The target is an M1 family aminopeptidase from Deinococcus, possibly a single domain of it.

Target sequence: MTPANWQDIWLSEGFATYFEDLWVARDAASLKQRVLTRLNKAQASRMPAPYVTLRHDLFAPRVYQRGALVLHALRATVGDAAFQRFLRGYYQRFAYKNVSTPDFIRAAAELTGKPSVTLMLQRWIYDAVMPPFPKS

Starting minibinder sequence: SPTFFEIILIIIRPELEKNKGIDKKSVEEEFFKELKKELKKSGNFNELVEQILLIILPMAVRKVFEEEKKKN

Computed backbone of the complex, before any changes:
């Protein structure tokens, strides 16, 4: 699956960066530390939203760092079982197709069964100020 | 630790060099097979990792193909 528009590039690069976090981390504690490091860097630099509106930002750190944090925040919000249901359905729905940011948000709310995910994702993806990381 | 892109290059480049006419889907299937094998050895393989891998796989293979074209 590929981003429908260039502004949606965070979908591809966010998922890839999220996978890197899982690959490098050896356990849950190491993964938590990697997420905290990304959160601290994004907060300290006042890193803008992952959805880009300027072409020169296409491969800026915001796309990767904030993009991966969207997925980490979603997982933390809905829990592992719902997140895996989302990933399975998301792949099935959009495999070999183009995906927009609204498509991603709609799929997440539908496939997790949690309507509150829509607003949570809108804040994480579009808000210039990064939301607080979800508490478990 | 190597980046995900570096891991892709290590796995895929030898197959591309061995079979220069290989198509992207065959590379995707071979890459998935080899990466799954490596993840199982490390103990990091589970359903979550597999699902994320499936989602990113076509873009990852495309990036490698584009890098190889730049060399030629």
């Amino acid at each position: 699956m590929t981003p429908a528009n260039w502004q949606d590039i965070w979908l591809s690069e966010g998922f890839a960066t999220y996978f890197e976090d899982l690959w490098v981390a050896r356990d849950a504690a190491s993964l938590k530390q990697r997420v905290l490091t990304r959160l601290n860097k994004a907060q300290a630099s006042r890193m803008p939203a992952p959805y880009v509106t300027l072409r020169h930002d296409l491969f800026a750190p915001r796309v990767y760092q904030r993009g991966a944090l969207v997925l980490h925040a979603l997982r933390a919000t809905v829990g592992d079982a719902a997140f895996q249901r989302f990933l399975r359905g998301y792949y099935q729905r959009f495999a070999y197709k183009n995906v927009s940011t609204p498509d991603f948000i709609r799929a997440a709310a539908e496939l997790t069964g949690k309507p509150s995910v829509t607003l949570m994702l809108q804040r994480w993806i579009y808000d210039a100020v990064m939301p607080p990381f979800p508490k478990s | 630790s190597p980046t995900f892109f570096e891991i892709i290059l290590i796995i895929i480049r030898p197959e591309l060099e061995k079979n220069k006419g290989i198509d992207k889907k065959s590379v995707e299937e071979e890459f998935f097979k080899e990466l799954k094998k490596e993840l199982k050895k490390s103990g990091n393989f589970n359903e979550l990792v597999e699902q994320i891998l499936l989602i990113i796989l076509p873009m990852a293979v495309r990036k490698v193909f584009e890098e190889e074209k730049k060399k030629n």

All structures and binding outcomes described here were predicted by computation, and none was measured.

## Candidate 1: M59→Q and K71→A

Both mutations lay in binder helix 3, where M59 rested against target S12 and K71 had no lasting contact with the target. Predicted binding was essentially unchanged, so the starting design remained the parent, the design on which the next candidate was built. Q59 still touched S12 and added a hydrogen bond to its backbone, while A71 stayed out of the interface.

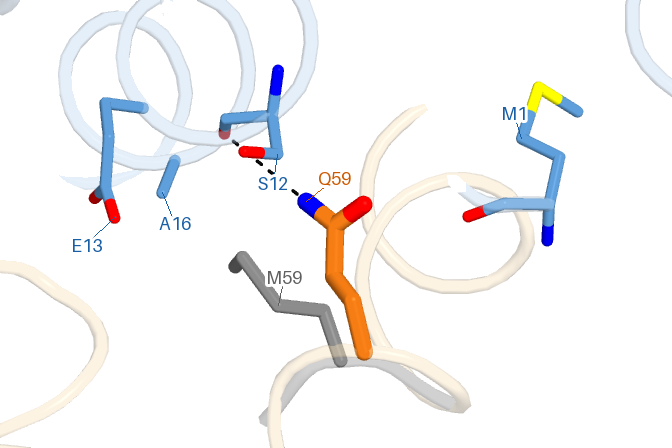
M59→Q near target M1, S12, E13 and A16, with the old side chain gray, the new one orange and target residues blue. Dashes in these pictures mark polar contacts in a single prediction; the text goes by what most predictions agree on, which may be fewer bonds.

## Candidate 2: L54→A and R62→P

In helix 3, L54 leaned on target Y91, and R62 grazed target T2. The candidate was a far poorer predicted binder and was dropped. It could not be placed reliably on the target. Alanine removes most of leucine's nonpolar surface and proline tends to break helices, so either mutation could have been responsible.

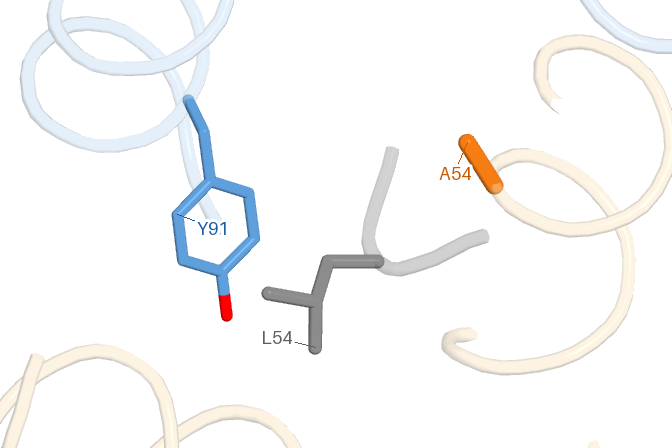
L54→A beside target Y91, with the candidate laid onto the parent's pose.

## Candidate 3: L48→E, I52→L and P58→S

Along helix 3, L48 touched target L22 and F83, I52 sat among target F15, Y18, F19 and L87, and P58 had no consistent partner. This was a better predicted binder and became the parent.

E48 kept the old contacts and hydrogen-bonded to target Y18, while L52 had the same neighbours as before. S58 formed hydrogen bonds with the backbone of target M1 and touched target Y91. The added polar bonds may have helped, as may removing a proline from the helix, but their effects could not be separated.

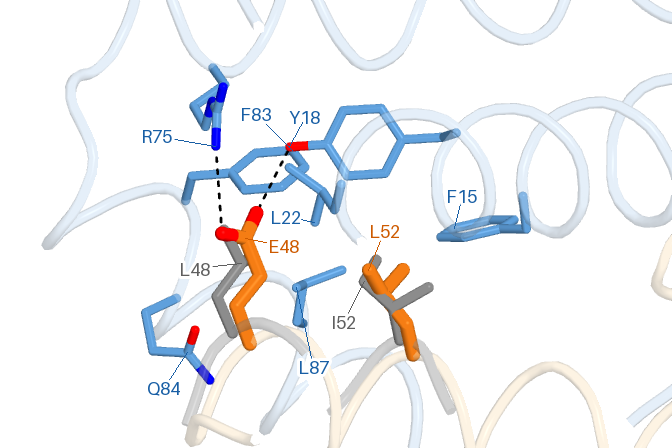
L48→E and I52→L among target F15, Y18, L22, R75, F83 and L87.

## Candidate 4: L39→I

L39, in helix 2, lay against target W23. Isoleucine made a poorer predicted binder, and the parent stood. I39 still reached W23, but binder F4 lost its backbone hydrogen bond to target E20. Isoleucine branches closer to the backbone than leucine, which may have suited both the helix and the fit against the ring less well.

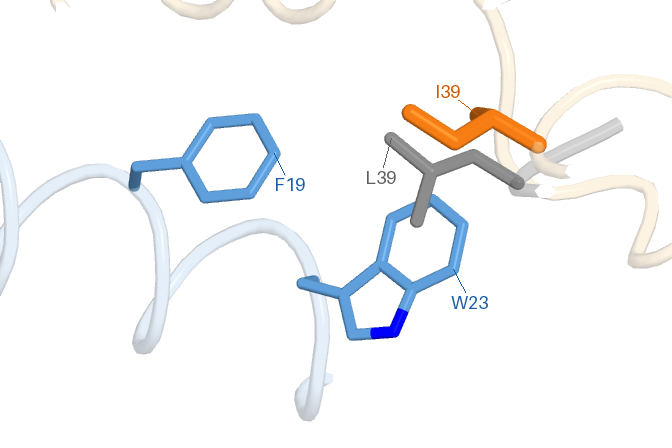
L39→I beside target F19 and W23.

## Candidate 5: Q51→I

Q51, in helix 3, rested on target L87 and R88. The mutation gave a better predicted binder and was carried forward. I51 met the same residues, and binder E48 now touched L87 too. A nonpolar side chain probably matched the leucine and the hydrocarbon stem of the arginine better than an amide did.

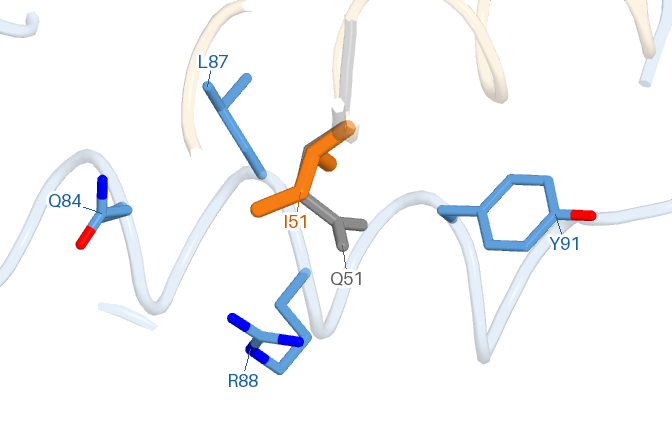
Q51→I near target Q84, L87, R88 and Y91.

## Candidate 6: M59→Q

In this parent, M59 of helix 3 touched target M1, S12 and F15 and shared a backbone hydrogen bond with M1. The candidate was a better predicted binder and took over as parent.

Q59 kept only the S12 contact. Elsewhere, binder E6 gained contact with target E13 and a hydrogen bond to target Y64, and binder R62 bonded to the backbone of target K97. The benefit may have come from these adjustments. The same mutation had made no difference in the starting design alongside K71→A, suggesting that its effect depended on the surrounding sequence.

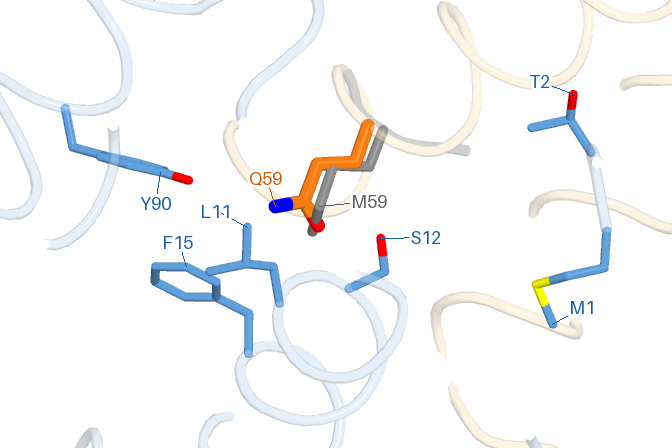
M59→Q near target M1, T2, L11, S12, F15 and Y90.

## Candidate 7: L39→V

Binder L39, still lying against target W23, was shortened to valine. The result was a far poorer predicted binder, and leucine stayed. V39 touched W23, but binder V49 no longer did. Valine branches next to the backbone, as isoleucine does, and is smaller, so it may have combined an awkward shape with too little reach.

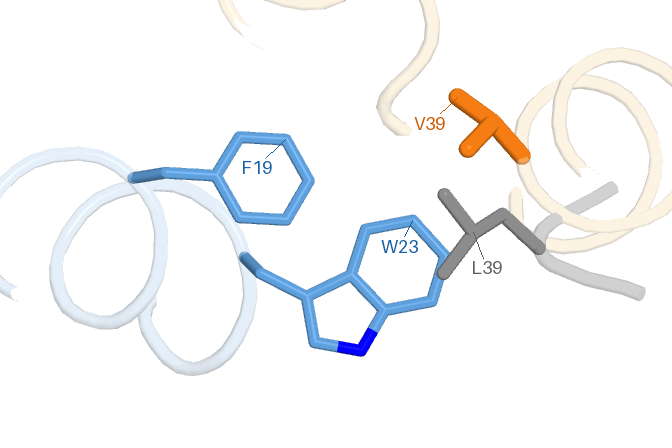
L39→V beside target F19 and W23.

## Candidate 8: V49→P

V49, early in helix 3, packed against target F19 and W23. Proline produced a much poorer predicted binder, which was discarded. P49 only brushed F19, and binder K25 and E28 stopped packing against target Y96. Proline lacks the backbone NH that a helix uses for hydrogen bonding, so distortion probably compounded the lost packing.

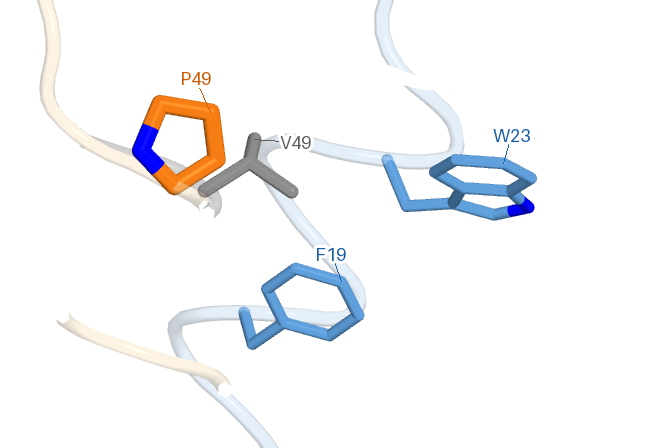
V49→P beside target F19 and W23.

## Candidate 9: N44→P, L52→I and Q59→Y

The binder's loop residue N44 skimmed target W23. In helix 3, L52 contacted target F15, Y18, F19 and L87, and Q59 touched target S12. Together the mutations made a far poorer predicted binder, and none was kept.

P44 stayed marginal and I52 lost F15. Y59 spread across the target's N-terminal residues and hydrogen-bonded to target Y90, while binder E6 lost target E13 and Y64. The bulky ring may have gained contacts at the expense of others, although either accompanying mutation could also have done harm.

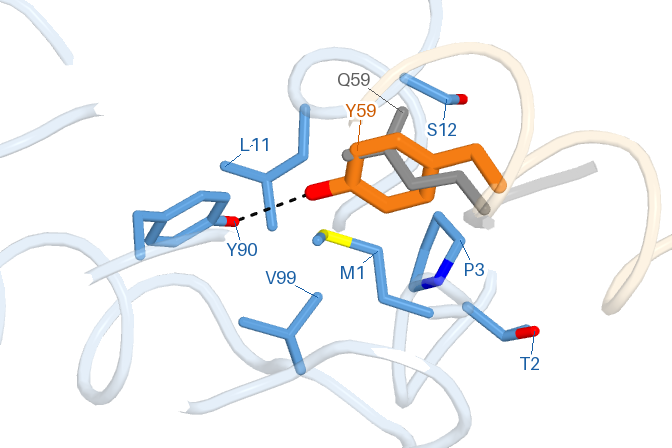
Q59→Y among target M1, T2, P3, L11, S12, Y90 and V99.

## Candidate 10: F4→Y

F4, in helix 1, sat against target F19 and made a backbone hydrogen bond to target E20. Adding a hydroxyl gave a far poorer predicted binder, so the parent was retained. Y4 touched target F19, E20 and W23 and hydrogen-bonded to W23, while binder E6 lost target E13. The new bond may not have repaid the cost of fitting a longer, more polar side chain into an aromatic patch.

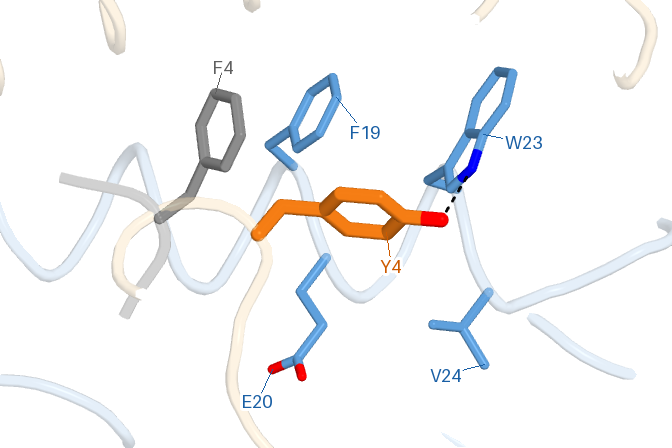
F4→Y near target F19, E20, W23 and V24.

## Candidate 11: E28→W and S58→Y

E28, in helix 2, hydrogen-bonded to target Y91 and Y96, and S58, in helix 3, lightly touched those tyrosines and target A95. This candidate was a much poorer predicted binder and was set aside. The binder shifted on the target, leaving W28 without a stable contact and Y58 against target T2. Losing the glutamate's bonds, crowding the site with large rings, or both could explain the decline.

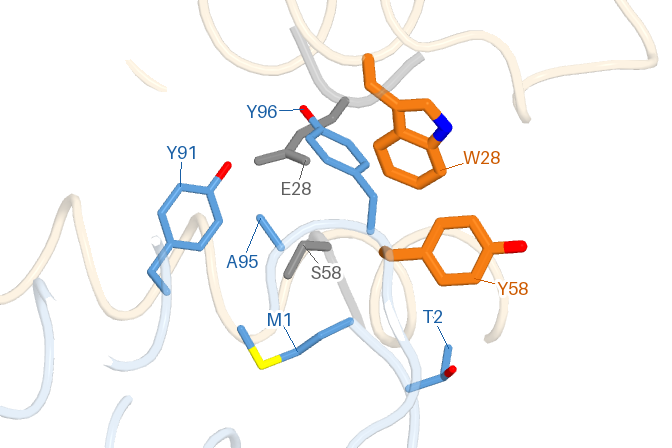
E28→W and S58→Y near target M1, T2, Y91, A95 and Y96.

## Candidate 12: F4→L, E47→P and E48→L

Binder F4 contacted target F19 and E20. At the start of helix 3, E47 formed a salt bridge with target R88, and E48 bonded to target Y18 while touching target L22 and L87. The candidate was neither a better nor a poorer predicted binder, and the parent stayed.

L4 kept F19, P47 lost the salt bridge, and L48 gave up the hydrogen bond while packing against target L22, F83 and Q84. Gains and losses may have cancelled.

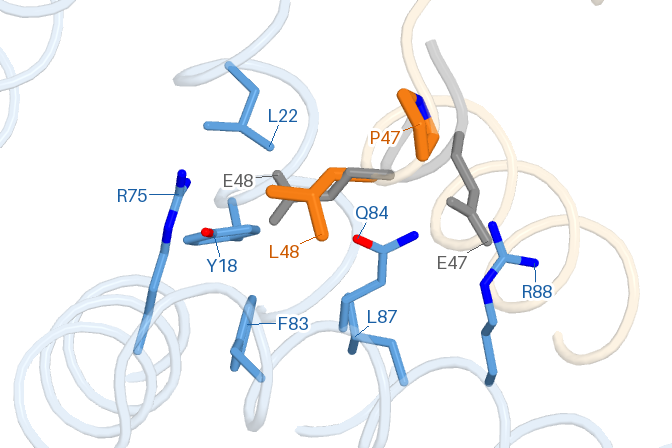
E48→L and E47→P near target Y18, L22, F83, Q84 and R88.

## Candidate 13: I55→V

I55, midway along helix 3, nestled among target F15, L87, Y90 and Y91. Valine yielded a comparable predicted binder and was not adopted. V55 lost L87 but kept its aromatic neighbours, which probably made the smaller side chain tolerable.

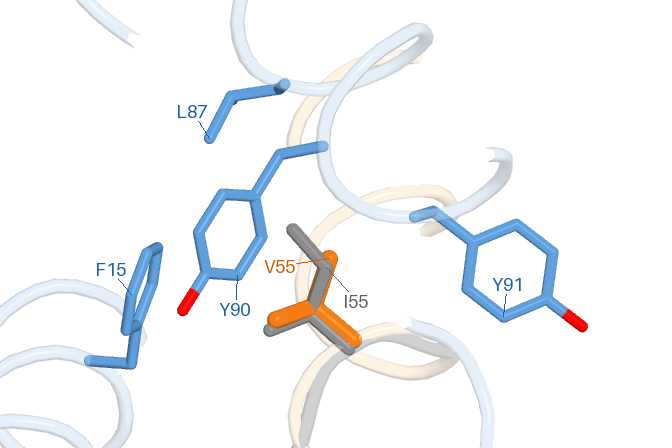
I55→V among target F15, L87, Y90 and Y91.

## Candidate 14: F4→L and S42→H

F4 of helix 1 lay on target F19 with a backbone bond to target E20, and S42 of helix 2 brushed target W23 and R26. The pair made a better predicted binder, which became the parent.

L4 held F19 without the E20 bond, H42 only grazed W23, and binder T3 gained contact with target A16. The smaller leucine may have let helix 1 settle more snugly, since that T3 contact also appeared in candidate 12, but neither mutation was tested alone.

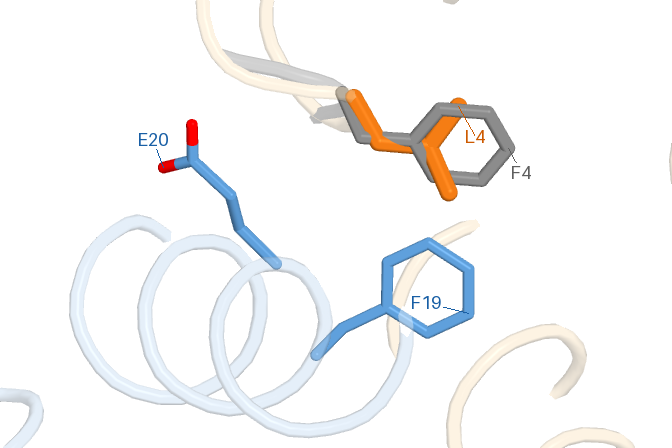
F4→L beside target F19 and E20.

## Candidate 15: Q59→M

Binder Q59 now touched target M1 and S12 and made backbone hydrogen bonds to target M1 and T2. Restoring methionine left predicted binding about level, and glutamine stayed. M59 kept those interactions and added target L11 and F15. The contacts did not explain why the extra packing brought no gain.

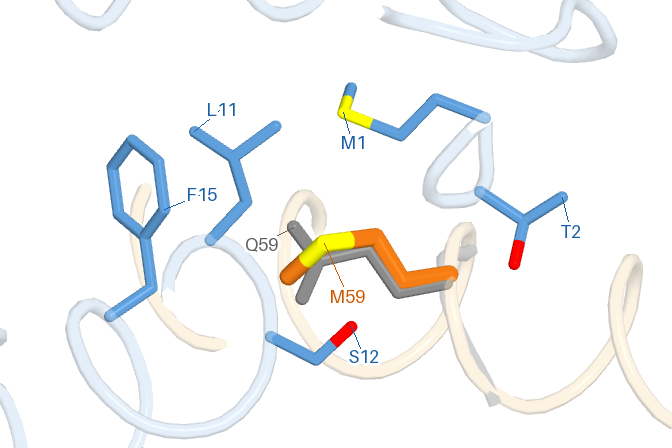
Q59→M near target M1, T2, L11, S12 and F15.

## Candidate 16: E6→P

E6, in helix 1, hydrogen-bonded to target Y64 and lay against target E13 despite their like charges. With proline, the design was a far poorer predicted binder and was rejected. P6 made no lasting contact, and binder T3 lost its hold on target E13 and A16. Any relief from repulsion was probably outweighed by the missing Y64 bond and a disturbed helix.

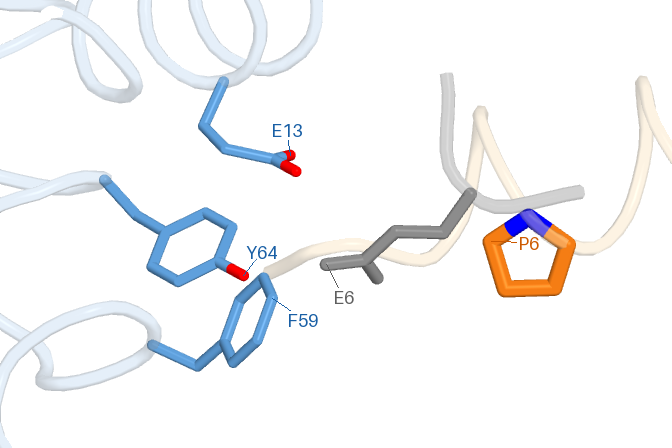
E6→P near target E13, F59 and Y64.

## Candidate 17: L39→E and L54→V

L39 of helix 2 packed against target F19 and W23, and L54 of helix 3 against target Y91. The candidate was a poorer predicted binder and was not kept. E39 had no steady partner, whereas V54 still reached Y91. Placing a charge by the aromatic patch seemed the likelier cause, though the valine may have contributed.

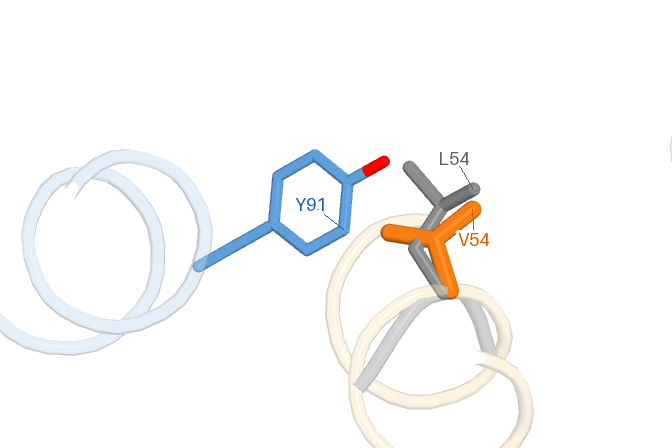
L54→V beside target Y91.

## What the predictions favored

Candidate 14 was the best design overall and a far better predicted binder than the start. It carried F4→L, S42→H, L48→E, Q51→I, I52→L, P58→S and M59→Q, and its interface was modelled with confidence.

Final sequence: SPTLFEIILIIIRPELEKNKGIDKKSVEEEFFKELKKELKKHGNFNEEVEILLLIILSQAVRKVFEEEKKKN

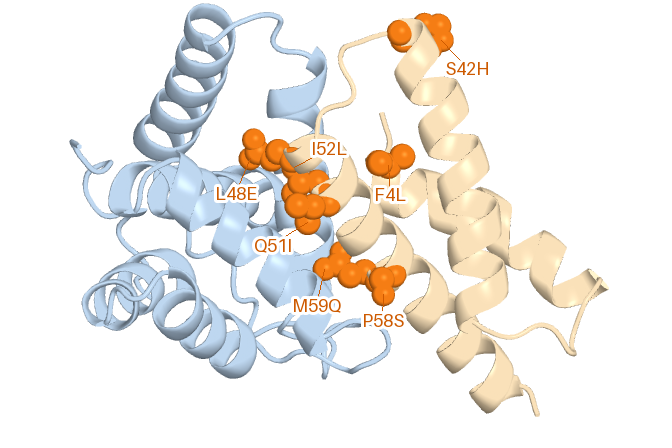
The final complex, with the target pale blue, the binder pale orange and side chains that differ from the start as orange spheres.

The predictions favored a nonpolar face on binder helix 3, where V49, I51, L52, L54, I55 and I56 covered a target surface built around F15, Y18, F19, W23, L87, Y90 and Y91. Isoleucine outperformed glutamine at binder position 51, and position 55 tolerated valine. From the other helices, L4 met target F19, and L39, which fared better than every replacement tried, met target F19 and W23.

Around this core, the favored side chains were polar. Binder E47 paired with target R88, E48 with target Y18 and R75, E28 with target Y91 and Y96, E6 with target Y64, and T3 with target E13. Binder S58, Q59 and R62 held the target's N-terminus, with methionine serving about as well as glutamine at 59 in the final design.

The predictions argued against proline at binder positions 6 and 49, isoleucine or valine at 39, and tyrosine at 4. Less certainly, because these came in combinations, they disfavored a charge at 39, alanine at 54, proline at 62 and large aromatic rings at 28, 58 and 59.